Researcher: The target is a y4mF-family transcriptional regulator from Clostridium, possibly just one domain of it: MIQKARFNKKLTQKELGKLLGVNQSYISKIENRKTKSLSVNKILVLSSILELDPIEVFKFIAGL

The starting binder is an antibody Fv: VH: EVQLVESGGGLVQPGGSLRLSCAASGFSFNVPFMHWVRQAPGKGLEWVARILPVSGFARYADSVKGRFTISADTSKNTAYLQMNSLRAEDTAVYYCARQPYDEGRTTLAIEYWGQGTLVTVSS VL: DIQMTQSPSSLSASVGDRVTITCRASQDLGFYTNRPLAWYQQKPGKAPKLLIYWASNLQSGVPSRFSGSGSGTDFTLTISSLQPEDFATYYCQQYLSPPLTFGQGTKVEIK

The predicted pose of the binder on its target:
């Protein structure tokens, strides 16, 4: 979900991390469902950049 | 100090082309989006296009798809709007705009606006 | 596409009046407590100026008489005590998804 959307926007993990205010390894954790949580504001920013539904992004990150 | 300065507006016949430029100064080009927003005389604001400067990925309003192209040159801190196949309905003041740089957080609301450049499409 | 509808289209008010402008989105804009909704002020011949972002956050340098509220589809800009410099046109804008859309504007005029 997240990784494919990032590829479609032609972004590296490092570039997306910079836009989101996190490091590249945190983007990798998000994409592999190995992150703990992401703030509501950052979920909205991530969803806007990747053009995803924020509810689905929240579900993905939370493991639901 | 953040400044955005548009240029390239003018009078053009229907079917013609113009290229608008937006020179940015006062901070780095590492914001998520640069935008073009237009305003026809006496009318409201209309979003035209946005670009992710770091990747070149762009989105357009339906009214300009296939005719307008947004681009960015990060080495020059400049965004562009190539306008082809211009119509009378494209007559407007064109603003370039970008998001605030917010310490520790990124927002998507547009804070920085240029002065605008007038495009008139008329026979 | 998300349509934004402002009400009223224009209003007349006196200095010192409390002014309320509403904006309705055709779809729910919210994700929990965050709402990607902005308010702008525009004076004739000038570029728009950001007043409010995330529906209720006051932009730096904007007077505290401006406030934003609302959730879901219904949003409000309030000017608690109208000043002479506040006579302008106000726009709401959603920035949840492209196409980014503005309301049609509300002109605030001197009574």
């Amino acid at each position: 979900m997240i990784q494919k959307a990032r590829f479609n926007k032609k972004l590296t993990q490092k570039e997306l991390g910079k836009l989101l205010g996190v490091n590249q390894s945190y983007i990798s954790k998000i994409e592999n469902r190995k992150t703990k949580s992401l703030s509501v504001n950052k979920i909205l920013v991530l969803s806007s950049i990747l053009e995803l539904d924020p509810i689905e992004v929240f579900k993905f990150i939370a493991g639901l | 100090e953040v400044q955005l300065v548009e240029s390239g507006g003018g009078l053009v016949q229907p079917g013609g082309s113009l290229r608008l430029s937006c020179a940015a100064s006062g901070f780095s080009f590492n914001v998520p989006f640069m935008h073009w927003v237009r305003q026809a005389p006496g009318k409201g604001l209309e979003w035209v296009a946005r670009i992710l400067p770091v990747s070149g990925f762009a989105r357009y309003a339906d009214s300009v798809k296939g005719r307008f192209t947004i681009s960015a040159d990060t080495s020059k801190n400049t965004a562009y709007l190539q306008m082809n196949s211009l119509r009378a309905e494209d007559t407007a003041v064109y603003y370039c705009a970008r998001q605030p740089y917010d310490e520790g957080r990124t927002t998507l609301a547009i804070e920085y606006w240029g002065q605008g450049t007038l495009v008139t499409v008329s026979s | 596409d998300i349509q934004m509808t402002q009400s009223p289209s224009s209003l007349s008010a006196s200095v010192g009046d409390r002014v309320t402008i509403t904006c309705r989105a055709s779809q729910d804009l919210g994700f929990y407590t965050n709402r990607p909704l902005a308010w702008y002020q525009q004076k004739p011949g000038k570029a728009p100026k950001l007043l409010i972002y995330w529906a209720s956050n006051l932009q730096s340098g904007v007077p505290s008489r401006f406030s934003g509220s609302g959730s879901g589809t219904d949003f409000t800009l309030t000017i608690s005590s109208l000043q002479p410099e506040d006579f302008a046109t106000y726009y709401c804008q959603q920035y949840l998804s492209p196409p980014l859309t503005f309301g049609q504007g509300t002109k605030v005029e001197i009574k």

Where does it sit?

Modeller: These structures and outcomes are all computed, and none is an experimental measurement. H: and L: mark heavy- and light-chain residues, numbered sequentially along each chain; unprefixed residues are the target's.

The site is mostly helical. CDR-H2 meets the loop from Lys9 to Leu11 and forms salt bridges with Glu51, while CDR-H1 touches Leu19 and Ile49. CDR-H3 rests on Val45, and the light chain covers a hydrophobic patch around Leu44 and Pro54.

Researcher: What does the step H:V54I + H:E103V + L:P36F do?

Modeller: It is predicted to boost binding, and becomes the working design. In CDR-H2, H:Ile54 keeps the valine's contact with Glu15 and trades Leu11 for Leu19. H:Val103 in CDR-H3 reaches Leu20, and L:Phe36 in CDR-L1 meets Leu44 and Pro54, where their predecessors had no stable contact. The added hydrophobic packing plausibly outweighs a lost hydrogen bond from L:Trp54 to Asn41, though no single substitution can be credited.

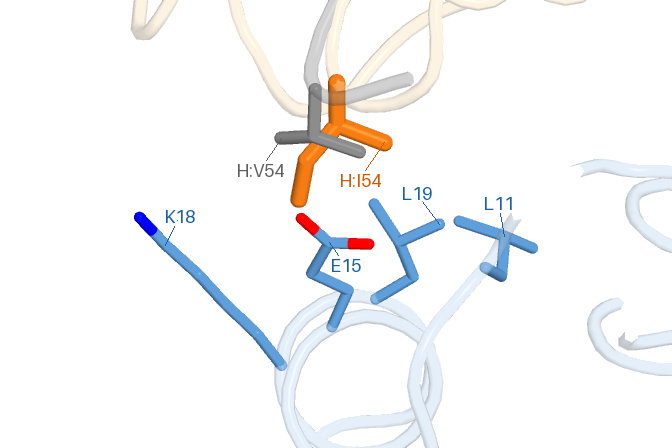
H:V54I beside Leu11, Glu15, Lys18 and Leu19, with the old side chain gray, the new one orange and the target's residues blue. Here and below, any dashes link polar atoms that lie close in one sampled model; the discussion ignores those that don't recur across predictions.

Researcher: And H:F33A + H:S55R + H:G104R?

Modeller: That is predicted to be very harmful, leaving no reliable binding arrangement. Alanine removes the ring that lay against Ile49, and arginine replaces the small serine bonded to Lys9's backbone. H:Gly104 had no lasting contact. Lost packing or crowding could be responsible.

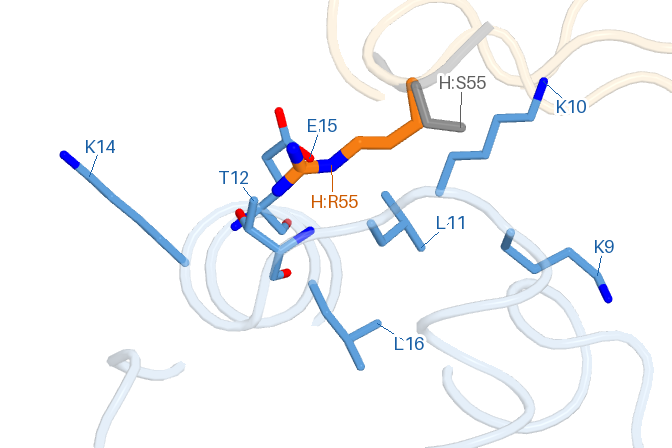
H:S55R overlaid on the earlier design's pose, near Lys9, Lys10, Leu11 and Glu15.

Researcher: What about L:F31N?

Modeller: It is predicted to diminish binding. This CDR-L1 phenylalanine nestles among Ile43, Leu44, Pro54, Ile55 and Phe58. Asparagine holds none of them, and neighbouring L:Tyr32 loses Val40. A small polar amide seems a poor match for so hydrophobic a patch.

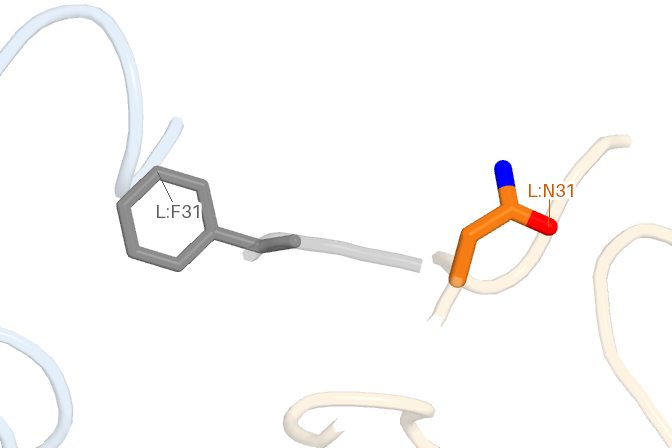
L:F31N with the old binder overlaid on the new pose, and no target residue near enough to draw.

Researcher: How does H:F33T + H:I54W + L:F36R fare?

Modeller: It is predicted to diminish binding sharply, and the complex cannot be placed with confidence. Threonine removes the ring on Ile49, tryptophan adds bulk by Glu15 and Leu19, and arginine puts charge where phenylalanine covered Leu44 and Pro54. Any of these might be at fault.

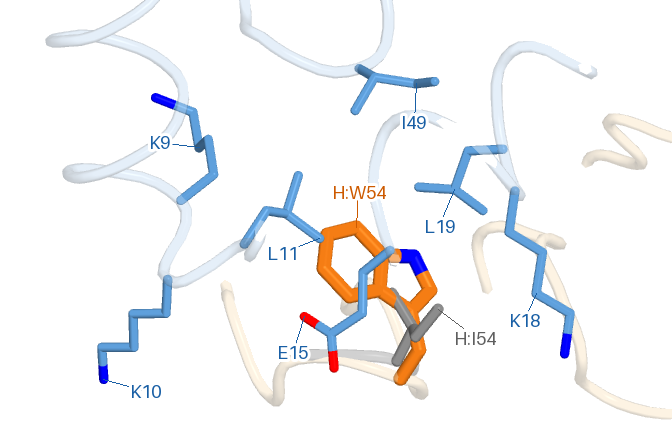
H:I54W superimposed on the earlier design's pose, near Leu11, Glu15, Lys18 and Leu19.

Researcher: What happens with H:V31K + H:Y101L?

Modeller: The pair is predicted to be helpful and joins the working design. H:Lys31 in CDR-H1 only grazes Leu19, as valine did. H:Leu101 in CDR-H3 keeps the tyrosine's contact with Ile49 but gives up Leu19, while H:Val103 gains Asn41. A smaller side chain may let the loop settle better, but the contacts give no clear explanation.

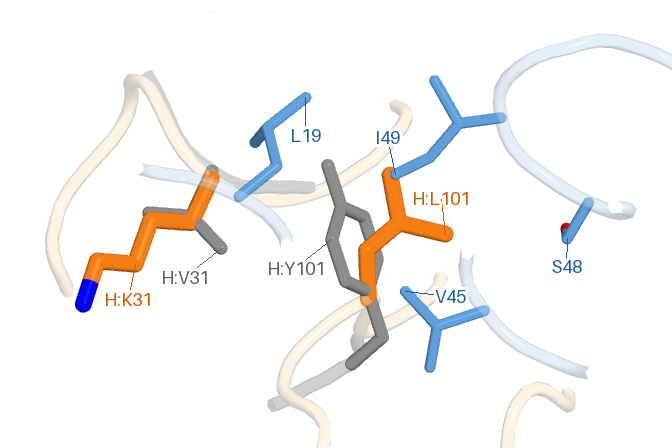
H:Y101L and H:V31K, with Leu19, Val45, Ser48 and Ile49.

Researcher: And H:S55N?

Modeller: This is predicted to be very harmful. Asparagine retains the hydrogen bond to Lys9's backbone and the Leu11 contact, but loses Lys10. Further away, H:Phe33 leaves Ile49 and H:Val103 leaves Asn41. I infer that even modest extra bulk against this target loop shifts the binder.

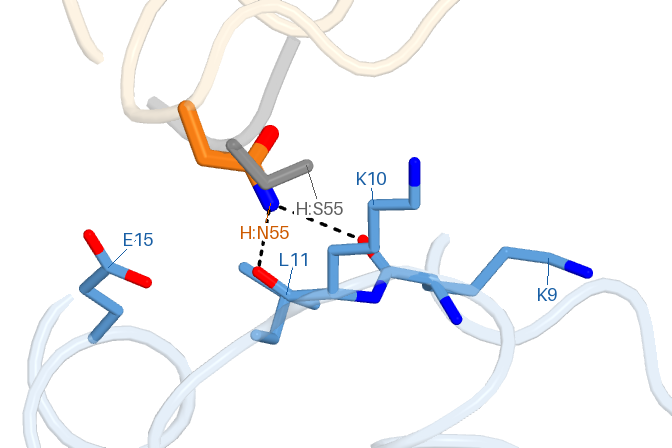
H:S55N beside Lys9, Lys10, Leu11 and Glu15.

Researcher: What comes of H:F57Y + L:F31M + L:F36L?

Modeller: A steep loss of binding is predicted, with no dependable pose. Tyrosine adds a hydroxyl to the CDR-H2 ring on Asn8 and Lys9, while the light chain gives up both phenylalanines around Leu44 and Pro54. Methionine and leucine are hydrophobic too, so shape may matter there, although the effects cannot be separated.

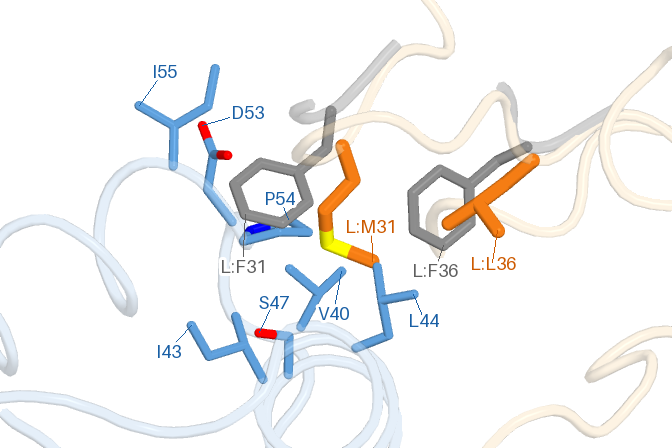
L:F31M and L:F36L overlaid on the earlier design's pose, near Ile43, Leu44, Pro54 and Ile55.

Researcher: How about H:L101F + L:L96Y?

Modeller: Together they are predicted to be harmful. H:Phe101 adds Leu19 and Val45 to the leucine's Ile49 contact. In CDR-L3, L:Tyr96 stays on Pro54 and gains a hydrogen bond to Asp53. The contacts do not account for the decline: touching more of the target need not mean fitting it better.

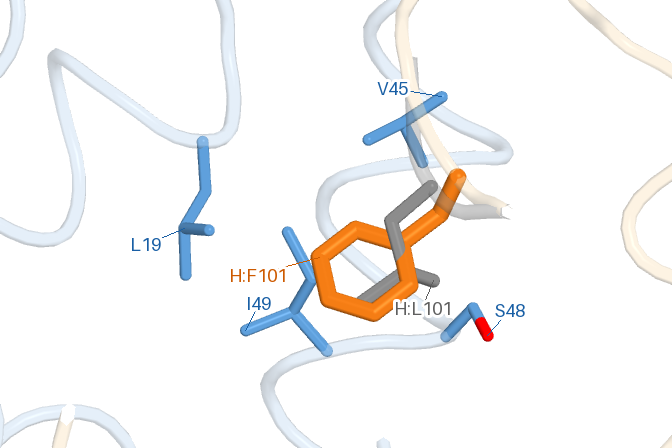
H:L101F among Leu19, Val45, Ser48 and Ile49.

Researcher: What does H:S55R do alone?

Modeller: It is predicted to diminish binding greatly. Arginine makes a salt bridge with Glu15, and the backbone hydrogen bond moves from Lys9 to Lys10. Meanwhile H:Leu52 loses Leu11 and Leu19, and H:Phe33 loses Ile49. As with asparagine, a larger side chain appears to disturb the surrounding packing, and the new charge pair does not compensate.

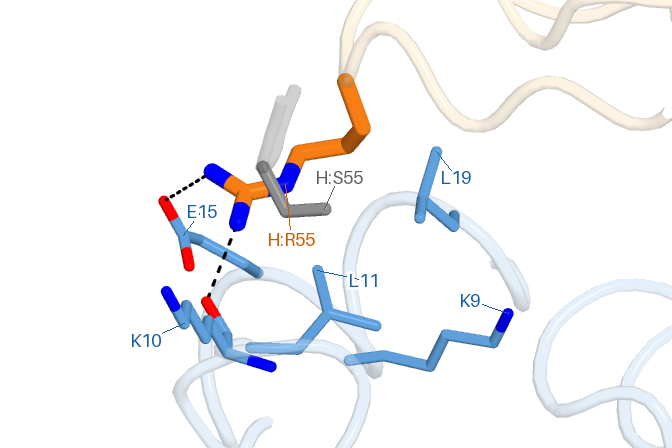
H:S55R with Lys9, Lys10, Leu11, Glu15 and Leu19.

Researcher: And H:R59K + H:L101R + H:L108I?

Modeller: That combination is predicted to be severely harmful, and no credible complex emerges. Lysine shortens the side chain that paired with Glu51, arginine brings charge to hydrophobic Ile49, and isoleucine reshapes the residue resting on Leu44 and Val45. Burying the charge could be costly, but that is untested alone.

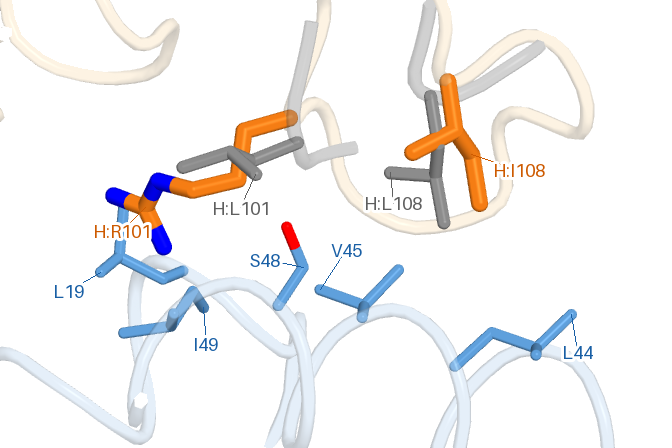
H:L101R and H:L108I superimposed on the earlier design's pose, near Leu44, Val45 and Ile49.

Researcher: What about H:F57L?

Modeller: It is predicted to diminish binding markedly, leaving the pose uncertain. Phenylalanine lay against Asn8 and Lys9. A flat ring can support the hydrocarbon stretch of a lysine, and the shorter, branched leucine presumably cannot offer the same surface.

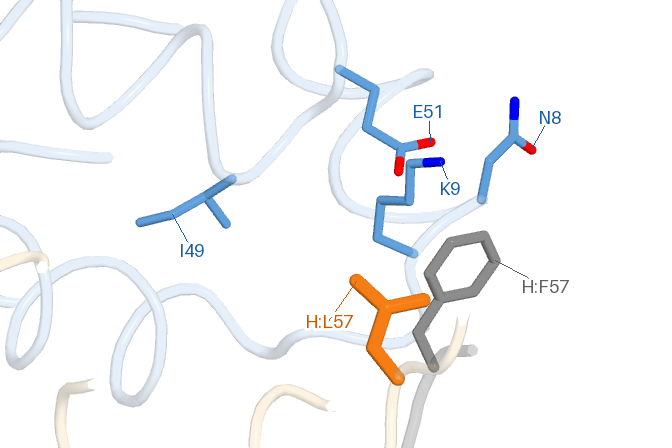
H:F57L with Asn8, Lys9, Ile49 and Glu51.

Researcher: How does H:I54G + L:L96W turn out?

Modeller: This step is predicted to be very harmful, with no trustworthy placement. Glycine removes the side chain on Glu15 and Leu19 and may loosen CDR-H2, while tryptophan could crowd Pro54, which leucine touched. Either might explain it.

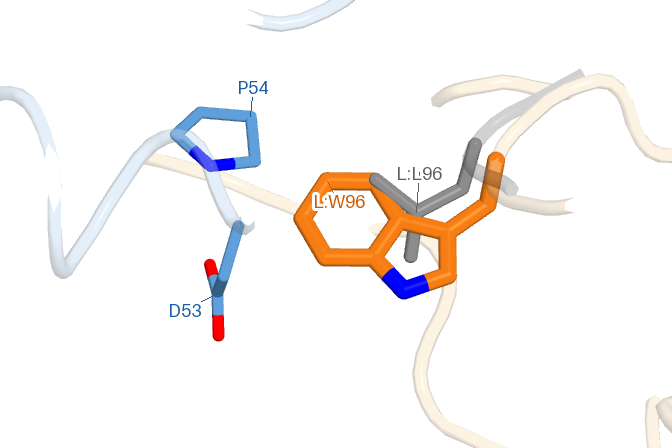
L:L96W overlaid on the earlier design's pose, beside Asp53 and Pro54.

Researcher: And H:T106P?

Modeller: It is predicted to boost binding and is carried into the working design. Proline rests on Asn41, as threonine did by this stage, and H:Val103 loses its packing there. The contacts do not explain the gain. Proline restricts the backbone, so it may hold CDR-H3 in a suitable shape.

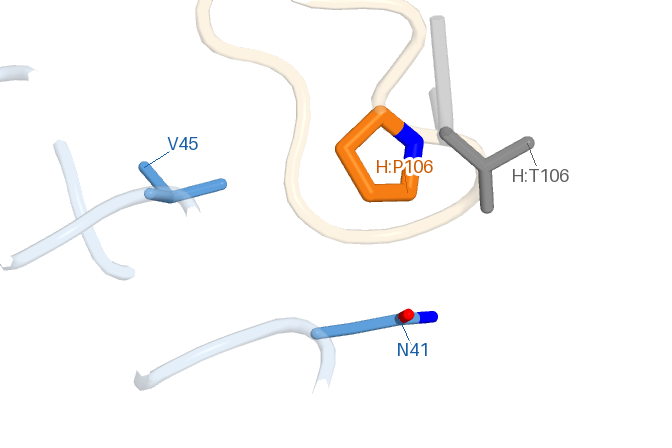
H:T106P near Asn41 and Val45.

Researcher: What does H:F57Y do by itself?

Modeller: It is predicted to be harmless, with little change, so phenylalanine stays. Tyrosine keeps Lys9, loses Asn8 and hydrogen-bonds to Glu51. Set beside the leucine result, this suggests the aromatic ring is what counts. It also casts suspicion on the light-chain substitutions that accompanied it earlier.

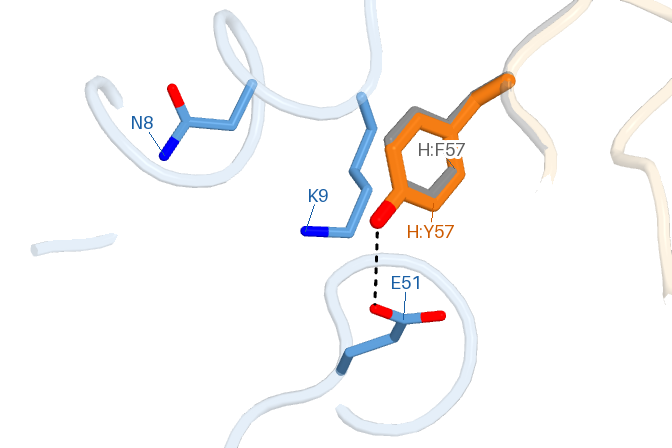
H:F57Y beside Asn8, Lys9 and Glu51.

Researcher: What about H:S55N + L:Y32L?

Modeller: The prediction is that they diminish binding. Asparagine hydrogen-bonds to the backbone of both Lys9 and Lys10, but again lacks serine's packing on Lys10. L:Leu32 touches Val40 just as tyrosine did. Given its earlier result alone, asparagine is the likelier cause.

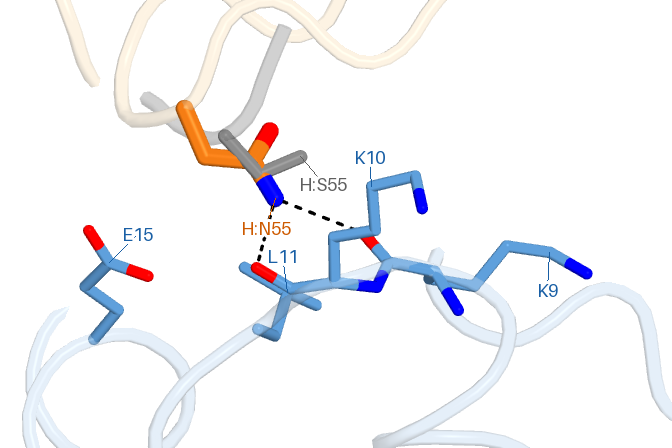
H:S55N near Lys9, Lys10, Leu11 and Glu15.

Researcher: And H:G104E + L:N34Y?

Modeller: These are predicted to be harmless but no real help, and are not kept. H:Glu104 merely brushes Asn41, like the glycine. L:Tyr34 adds Val40 to the asparagine's Leu44 contact. Both positions seem to have room for more bulk, unless their effects cancel.

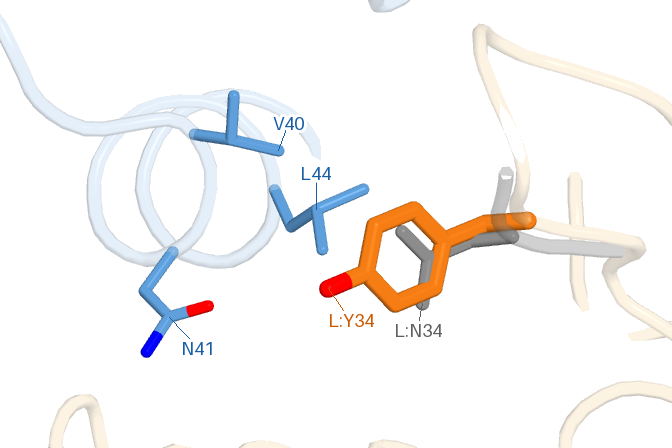
L:N34Y with Val40, Asn41 and Leu44.

Researcher: How does H:G104S + H:P106S + L:L96F do?

Modeller: It is predicted to be harmful. Neither serine maintains contact with Asn41, while L:Phe96 stays on Pro54. Losing the proline's stiffness may contribute. Every aromatic tried at L:96 also belongs to a losing step, though always alongside other substitutions.

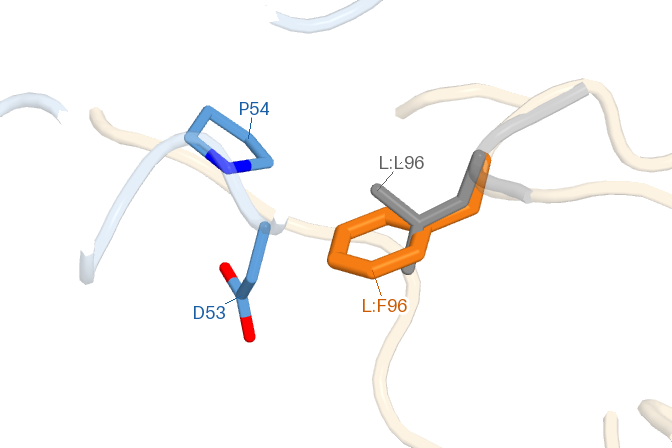
L:L96F beside Asp53 and Pro54.

Researcher: Which design comes out best overall?

Modeller: The one carrying H:V31K + H:V54I + H:Y101L + H:E103V + H:T106P + L:P36F. It is predicted to bind far better than the start, with moderate confidence in the interface. Its sequence is: VH: EVQLVESGGGLVQPGGSLRLSCAASGFSFNKPFMHWVRQAPGKGLEWVARILPISGFARYADSVKGRFTISADTSKNTAYLQMNSLRAEDTAVYYCARQPLDVGRPTLAIEYWGQGTLVTVSS VL: DIQMTQSPSSLSASVGDRVTITCRASQDLGFYTNRFLAWYQQKPGKAPKLLIYWASNLQSGVPSRFSGSGSGTDFTLTISSLQPEDFATYYCQQYLSPPLTFGQGTKVEIK

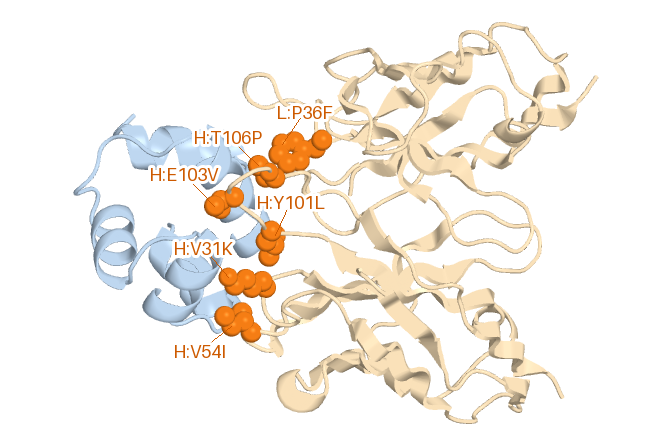
The whole final complex, with the target pale blue, the binder pale orange and side chains that differ from the start as orange spheres.

Researcher: So what does this target want from a binder?

Modeller: The predictions favor well-fitted hydrophobic packing. On the light chain, that means phenylalanine at L:31 on the patch around Ile43 and Phe58, supported by L:Phe36 on Leu44 and Pro54. Against the Lys9 loop, they favor a small serine at H:55 bonded to the backbone, and an aromatic ring at H:57. In CDR-H3, they favor proline at H:106.

The best design also places aliphatic side chains at H:52, H:54, H:101, H:103 and H:108, sets H:Phe33 on Ile49 and pairs H:Arg50 with Glu51, though their individual contributions are not isolated.

The predictions argue against enlarging H:55, removing the ring at H:57 or making L:31 small and polar. More tentatively, they discourage shrinking H:33, putting charge on the hydrophobic surfaces or adding bulk at L:96. An extra hydrogen bond or salt bridge is not expected to pay when it costs the packing around it.